User: The target is a putative transcriptional regulator of a viral defense system, from Actinomycetes.

Target sequence: MRQRDEEPRARLWRRAARQRGFFTAAQALLDGYSYQSQYFHVRRGNWTRIDRGLYRFREYADLPSSDLDHLVRWSLWSLDRAVFSHETALSVHGLAPVDPAVVHMTVPPGFRQRDPAVLTHRADLSPADVEHRDGFRVTTLARTLIDLNIQPTNKDL

Starting minibinder: DEDLDEEFDEFLEGFLELIPEDDEEAKEQFKELFKEKKEEIKADFKKNVKEAENEEERKEAKQDMRDDMMDVFYDFWDEKYEDEEEEEEEEEE

Structure prediction before any mutation:
């Protein structure tokens, strides 16, 4: 391993590897890419522009997709403030099929971003209501059932 | 406010350099578009900063402003050069 300053690509690549190849414009800037160089990389096809301020390394587009990929991208879209909840959390817990068209997330009351593919629910969640996954957060099963107004089946009596 | 205008000016200058040097029409079109969009982006930023409750929300407002400026250029490029395949340099061999 060489003993020199790390190159911007090496920093961004390592960051993106923890985020399924996704990264934000702010993260790229932190890792050494000016906004002009970011556009250059998109123009050259080195990066795919996924959405406003959101990119992915081209190398990850050649890999098989995972249902979890889209949750990582939406977590980054939310600046990691989202906790996936409601119908989306139910699918994360394996109790419903994935709906790729609509993502449910619970966000802090001050959250202002909007997207037609996202349904936001505003609440302050306690840490006990939240599970951490690889690259995103989701409500616990118990909180998910409460959010959906679903009673546990074993206690139907 | 003066620091904000400087940031917009630096952004404009940097992105004009990315438009093909000989496409003066595109440069003028982008200048006019950016001038119009700048006022909208500034208004949104000032509103978001005024409504921010903590430093994290102020940082997010600033990042959102910068993402909006990037969108102006991406949207301009797509409309001006839509469906253009990967730009190839035409060089004589």

Expert: All structures and binding outcomes here are computed, not measured.

User: The binder's Phe11 only grazes the target's Gln36. Which direction does predicted binding move with F11S?

Expert: Sharply downward, so the starting design stays. The variant has no reliable pose to inspect. Small, polar serine may remove bulk that steadies the binder's first helix.

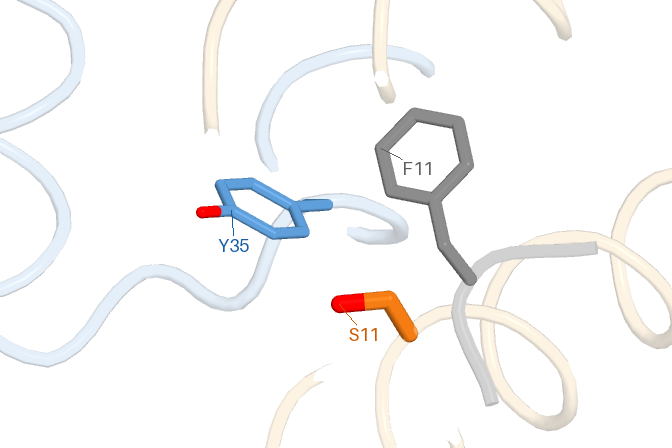
F11S near target Tyr35, with the old side chain gray, the new one orange and target residues blue. Throughout, dashed lines are the polar contacts of just the one model drawn; some don't hold up in repeat predictions, and the text doesn't count them.

User: The next trial pairs F11V with F15L, also in the first helix, where Phe15 rests against the target's Tyr35, Gln36 and Tyr39. True or false: this variant is predicted to bind less tightly than the start.

Expert: True, it is predicted to bind less tightly, and is dropped. The pose shifts, Val11 and Leu15 merely brush target Tyr35 and Gln36 respectively, and binder Lys47 approaches the target's similarly charged Arg112. Lost packing is a plausible cause, though neither substitution can be blamed alone.

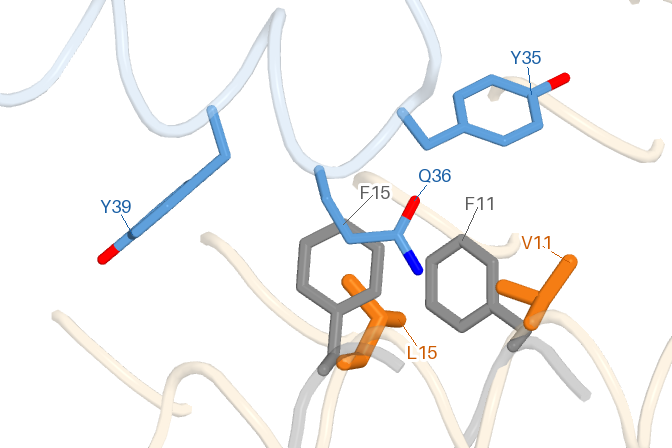
F11V and F15L with target Tyr35, Gln36 and Tyr39.

User: Now F15Y comes with E51Y. Glu51, in the binder's second helix, lies against target Arg112 and forms a salt bridge with it. Quick sanity check: gain, loss, or wash?

Expert: A large predicted loss, so neither is kept. No dependable pose emerges, leaving no contacts to show which substitution does the harm.

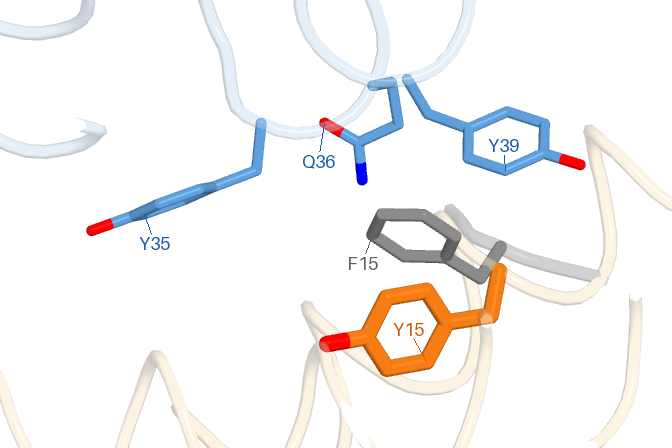
F15Y laid onto the earlier design's pose, with target Tyr35, Gln36 and Tyr39.

User: Glu60, in the binder's third helix, touches target Leu79 and Arg81, forming a salt bridge with the latter. Does the E60K variant lose predicted affinity?

Expert: No, predicted affinity rises greatly, making this the best design so far. Lys60 lies against target Leu79 and Gln113. Its long side chain may fit here well enough to outweigh both the lost salt bridge and the nearby positive charge of target Arg52.

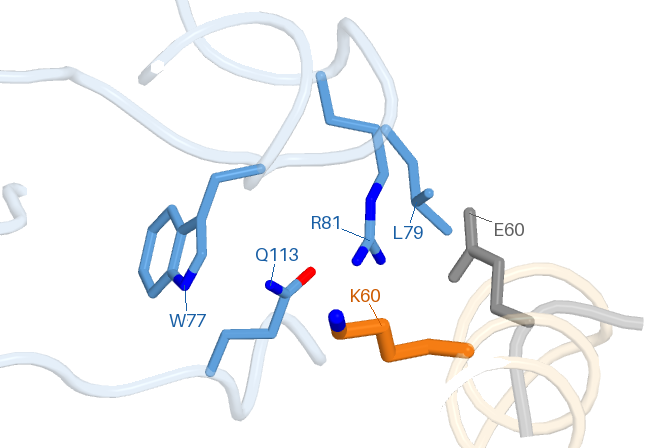
E60K with target Trp77, Leu79, Arg81 and Gln113.

User: On that design, binder Glu57 forms a salt bridge with target Arg81, touches Phe111 and Arg112, and hydrogen-bonds to Arg112's backbone. How does E57W alter recognition of the target?

Expert: Predicted recognition is about unchanged, so Glu57 stays. Trp57 covers target Ser78, Leu79, Phe111 and Gln113, while binder Glu56 takes over the bridge to Arg81. Other nearby contacts also shift. The broad ring probably makes up for lost polar contacts.

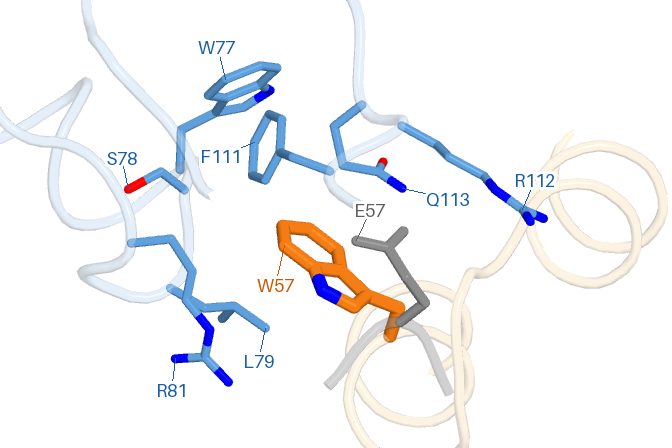
E57W with target Ser78, Leu79, Arg81, Phe111, Arg112 and Gln113.

User: In the best design so far, Phe11 sits against target Tyr35. Which direction does predicted binding move with F11Y?

Expert: Steeply downward, so Phe11 remains. Tyr11 still meets Tyr35, and binder Leu18 picks up target Phe40, but binder Phe15 loses Tyr35 and Gln36. The added hydroxyl may disturb how the helix sits. Together with the serine result, this suggests a position sensitive to shape and polarity.

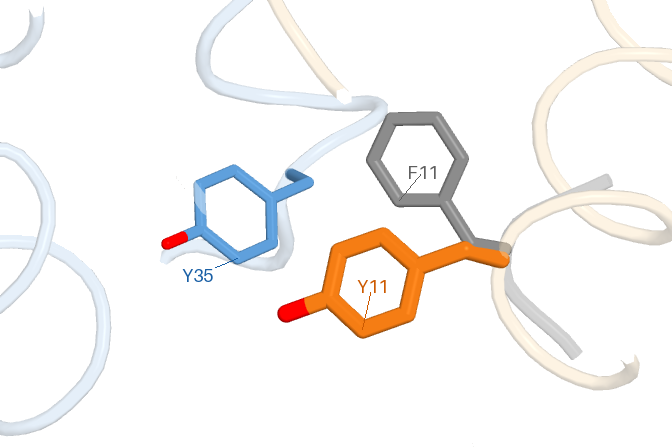
F11Y beside target Tyr35.

User: D64E and E85D both change the binder's third helix. Asp64 meets target Arg52 through packing, a salt bridge and a backbone hydrogen bond, while Glu85 has no lasting target contact. True or false: the pair weakens predicted binding.

Expert: False; predicted binding is tighter, and both carry forward. Glu64 keeps the salt bridge and hydrogen bond without the packing, and Asp85 finds no steady partner. Glutamate's extra reach might ease the pairing with Arg52, but the contacts don't explain the gain, and neither substitution is tested alone.

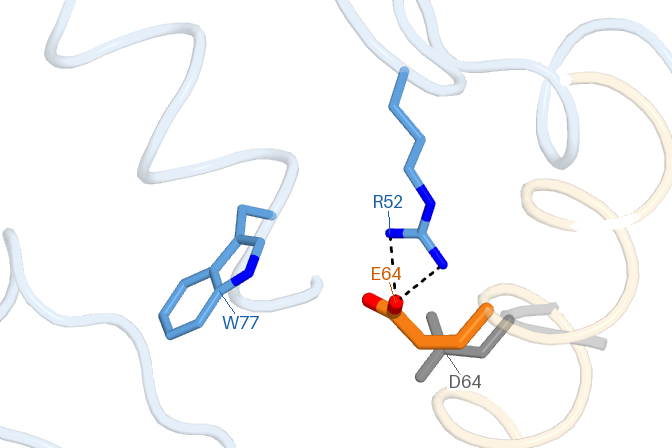
D64E with target Arg52 and Trp77.

User: Binder Phe15 still lies against target Tyr35, Gln36 and Tyr39. Quick check on F15M: gain, loss, or wash?

Expert: A predicted gain, and Met15 joins the best design so far. It touches only Tyr35, but binder Glu17 gains a hydrogen bond to target Gln36, and binder Met69 now reaches Tyr35. A flexible, unbranched hydrophobic chain may let its neighbours settle closer.

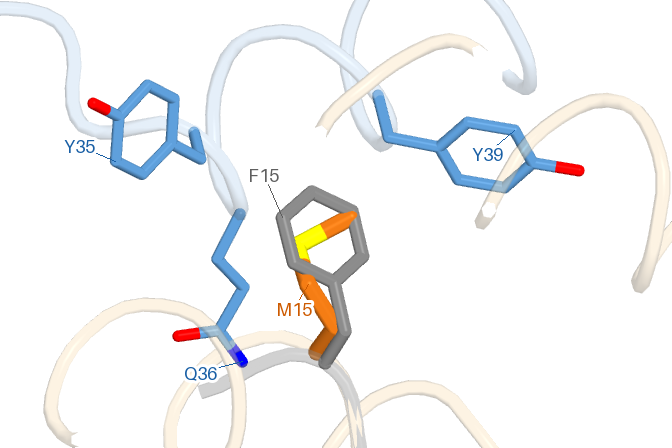
F15M with target Tyr35, Gln36 and Tyr39.

User: Asp68, in the binder's third helix, forms a salt bridge with target Arg52. Does the D68W variant lose predicted affinity?

Expert: No, predicted affinity is roughly preserved, though the substitution isn't adopted. Trp68 leans on Arg52, and binder Asp67 and Tyr74 gain contact with target Gly53 and Val42 respectively. Meanwhile, binder Glu64 loses its bonds to Arg52, and Glu17 its bond to Gln36. Added packing seems to offset lost polar contacts.

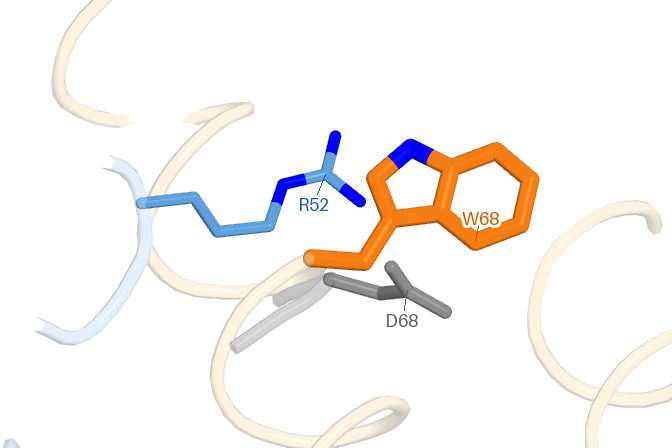
D68W beside target Arg52.

User: Glu56, in the same helix, rests against target Arg81. How does E56D alter recognition?

Expert: Modelled recognition is essentially unchanged, and Glu56 stays. Asp56 keeps both the charge and the contact, so the exact length appears unimportant.

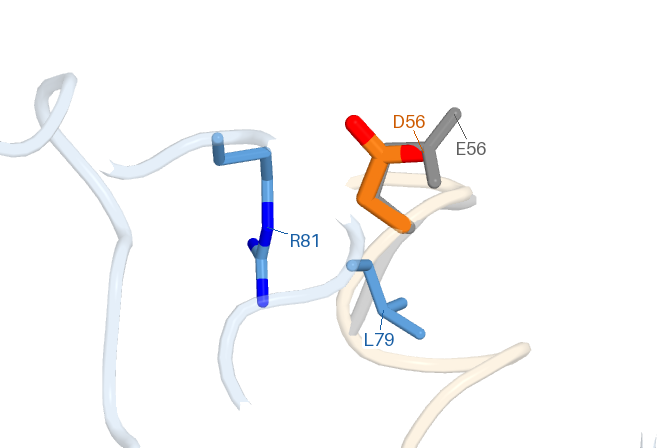
E56D with target Leu79 and Arg81.

User: Binder Glu51 has its salt bridge to target Arg112. Which direction does predicted binding move with E51G?

Expert: Nowhere; it stays about flat, so Glu51 remains. Gly51 makes a backbone hydrogen bond to Arg112, which may compensate for the missing side chain.

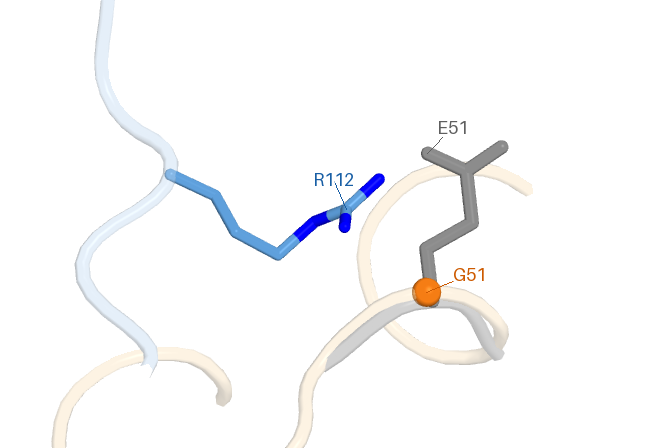
E51G beside target Arg112.

User: Binder Glu57 still engages target Arg81, Phe111 and Arg112. True or false: E57M is predicted to bind less tightly than the best design so far.

Expert: True, predicted binding is far weaker, and it is discarded. Met57 makes no stable target contact. Methionine apparently supplies neither glutamate's polar bonds nor the broad surface that tryptophan offers.

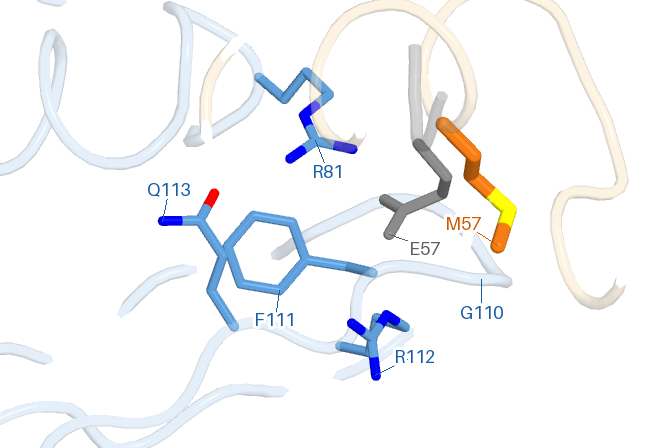
E57M with target Arg81, Gly110, Phe111, Arg112 and Gln113.

User: Glu91, in the binder's tail, touches target Arg44. Is E91D a gain, a loss, or a wash?

Expert: A predicted wash, so Glu91 stays. The shorter Asp91 has no persistent target contact, suggesting that touching Arg44 contributes little.

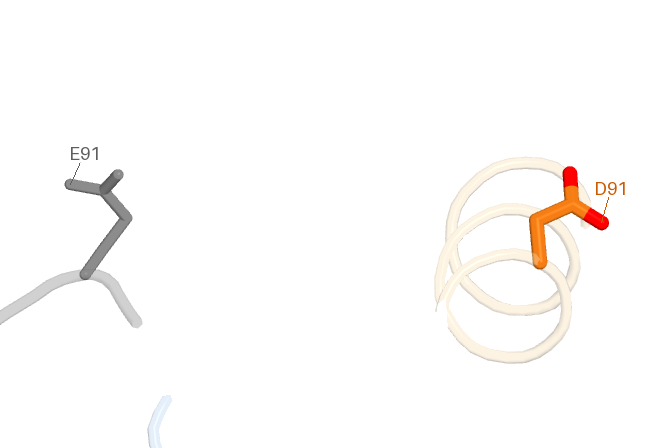
E91D, with the old binder laid onto the new pose and no target residue close enough to draw.

User: Glu93, at the binder's tip, has no steady partner on the target. Does E93Y cost predicted affinity?

Expert: No, predicted affinity holds about level, and the design stays as it is. Tyr93 finds no partner either, probably because it lies outside the interface.

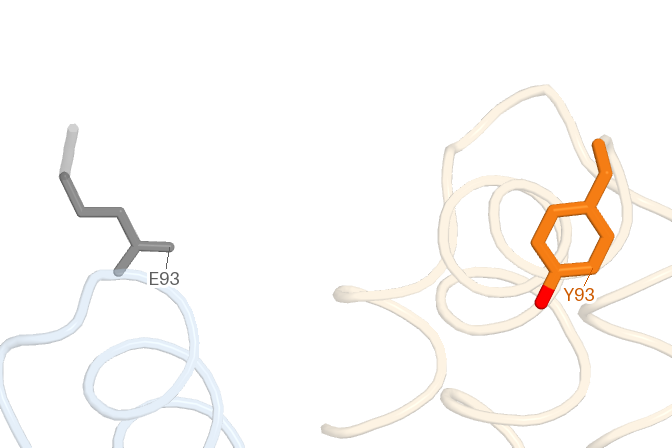
E93Y, with the old binder overlaid on the new pose and no target residue within drawing range.

User: Binder Lys60 now hydrogen-bonds to the backbone of target Trp77 and lies against Leu79 and Gln113. How does K60M alter recognition?

Expert: Predicted recognition worsens, so Lys60 stays. Met60 keeps the packing but loses the hydrogen bond. Binder Glu57 also gives up target Arg81, Phe111 and the Arg112 backbone, gaining a salt bridge to Arg112 instead. Lysine probably suits this site by combining a long hydrocarbon stem with a hydrogen-bond donor, which methionine and glutamate side chains lack.

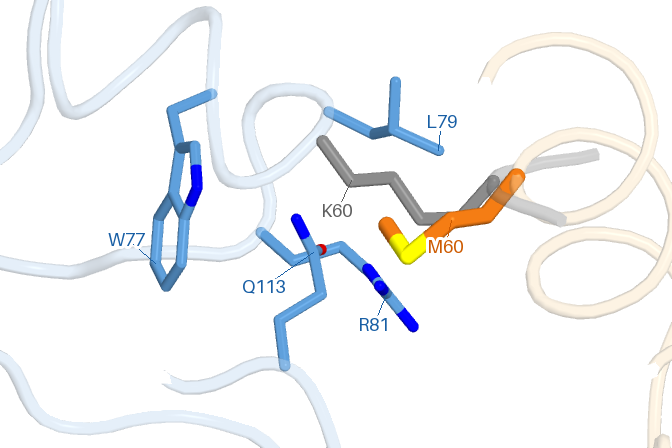
K60M with target Trp77, Leu79, Arg81 and Gln113.

User: Which design is best overall?

Expert: The one carrying F15M, E60K, D64E and E85D. It is predicted to bind far better than the start, with a confidently modelled interface.

Its sequence: DEDLDEEFDEFLEGMLELIPEDDEEAKEQFKELFKEKKEEIKADFKKNVKEAENEEERKKAKQEMRDDMMDVFYDFWDEKYEDEDEEEEEEEE

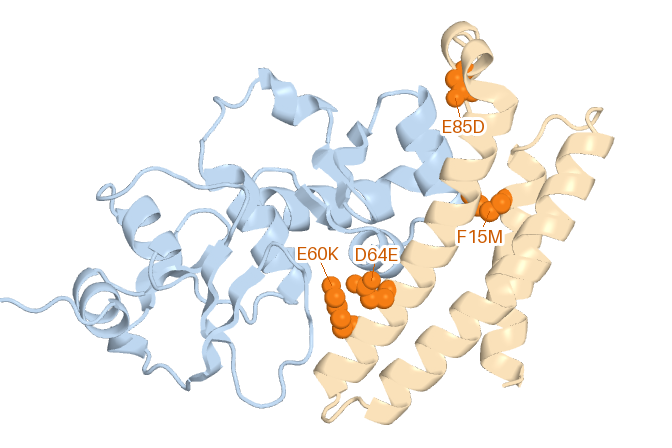
The final complex, with the target pale blue, the binder pale orange and side chains that differ from the start as orange spheres.

User: What does this target want from a binder?

Expert: The predictions favor hydrophobic packing around two target tyrosines. The binder's Phe11, Met15, Met69 and Met70 meet Tyr35, while its Leu18, Phe73, Tyr74 and Trp77 meet Tyr39. Of these, only positions 11 and 15 are varied, and they do best with phenylalanine and methionine respectively.

The favored design also sets acids against the target's arginines: binder Glu64, Asp68 and Asp71 around Arg52, and Glu57 between Arg81 and Arg112. Tryptophan is tolerated at 57 or 68 without benefit. Binder position 60 prefers lysine despite the positive surroundings, while the substitutions tried alone at 51, 56, 91 and 93 matter little.

The predictions argue against serine or tyrosine at binder position 11, methionine at 57, and glutamate or methionine at 60, as well as the pairings of F11V with F15L and F15Y with E51Y.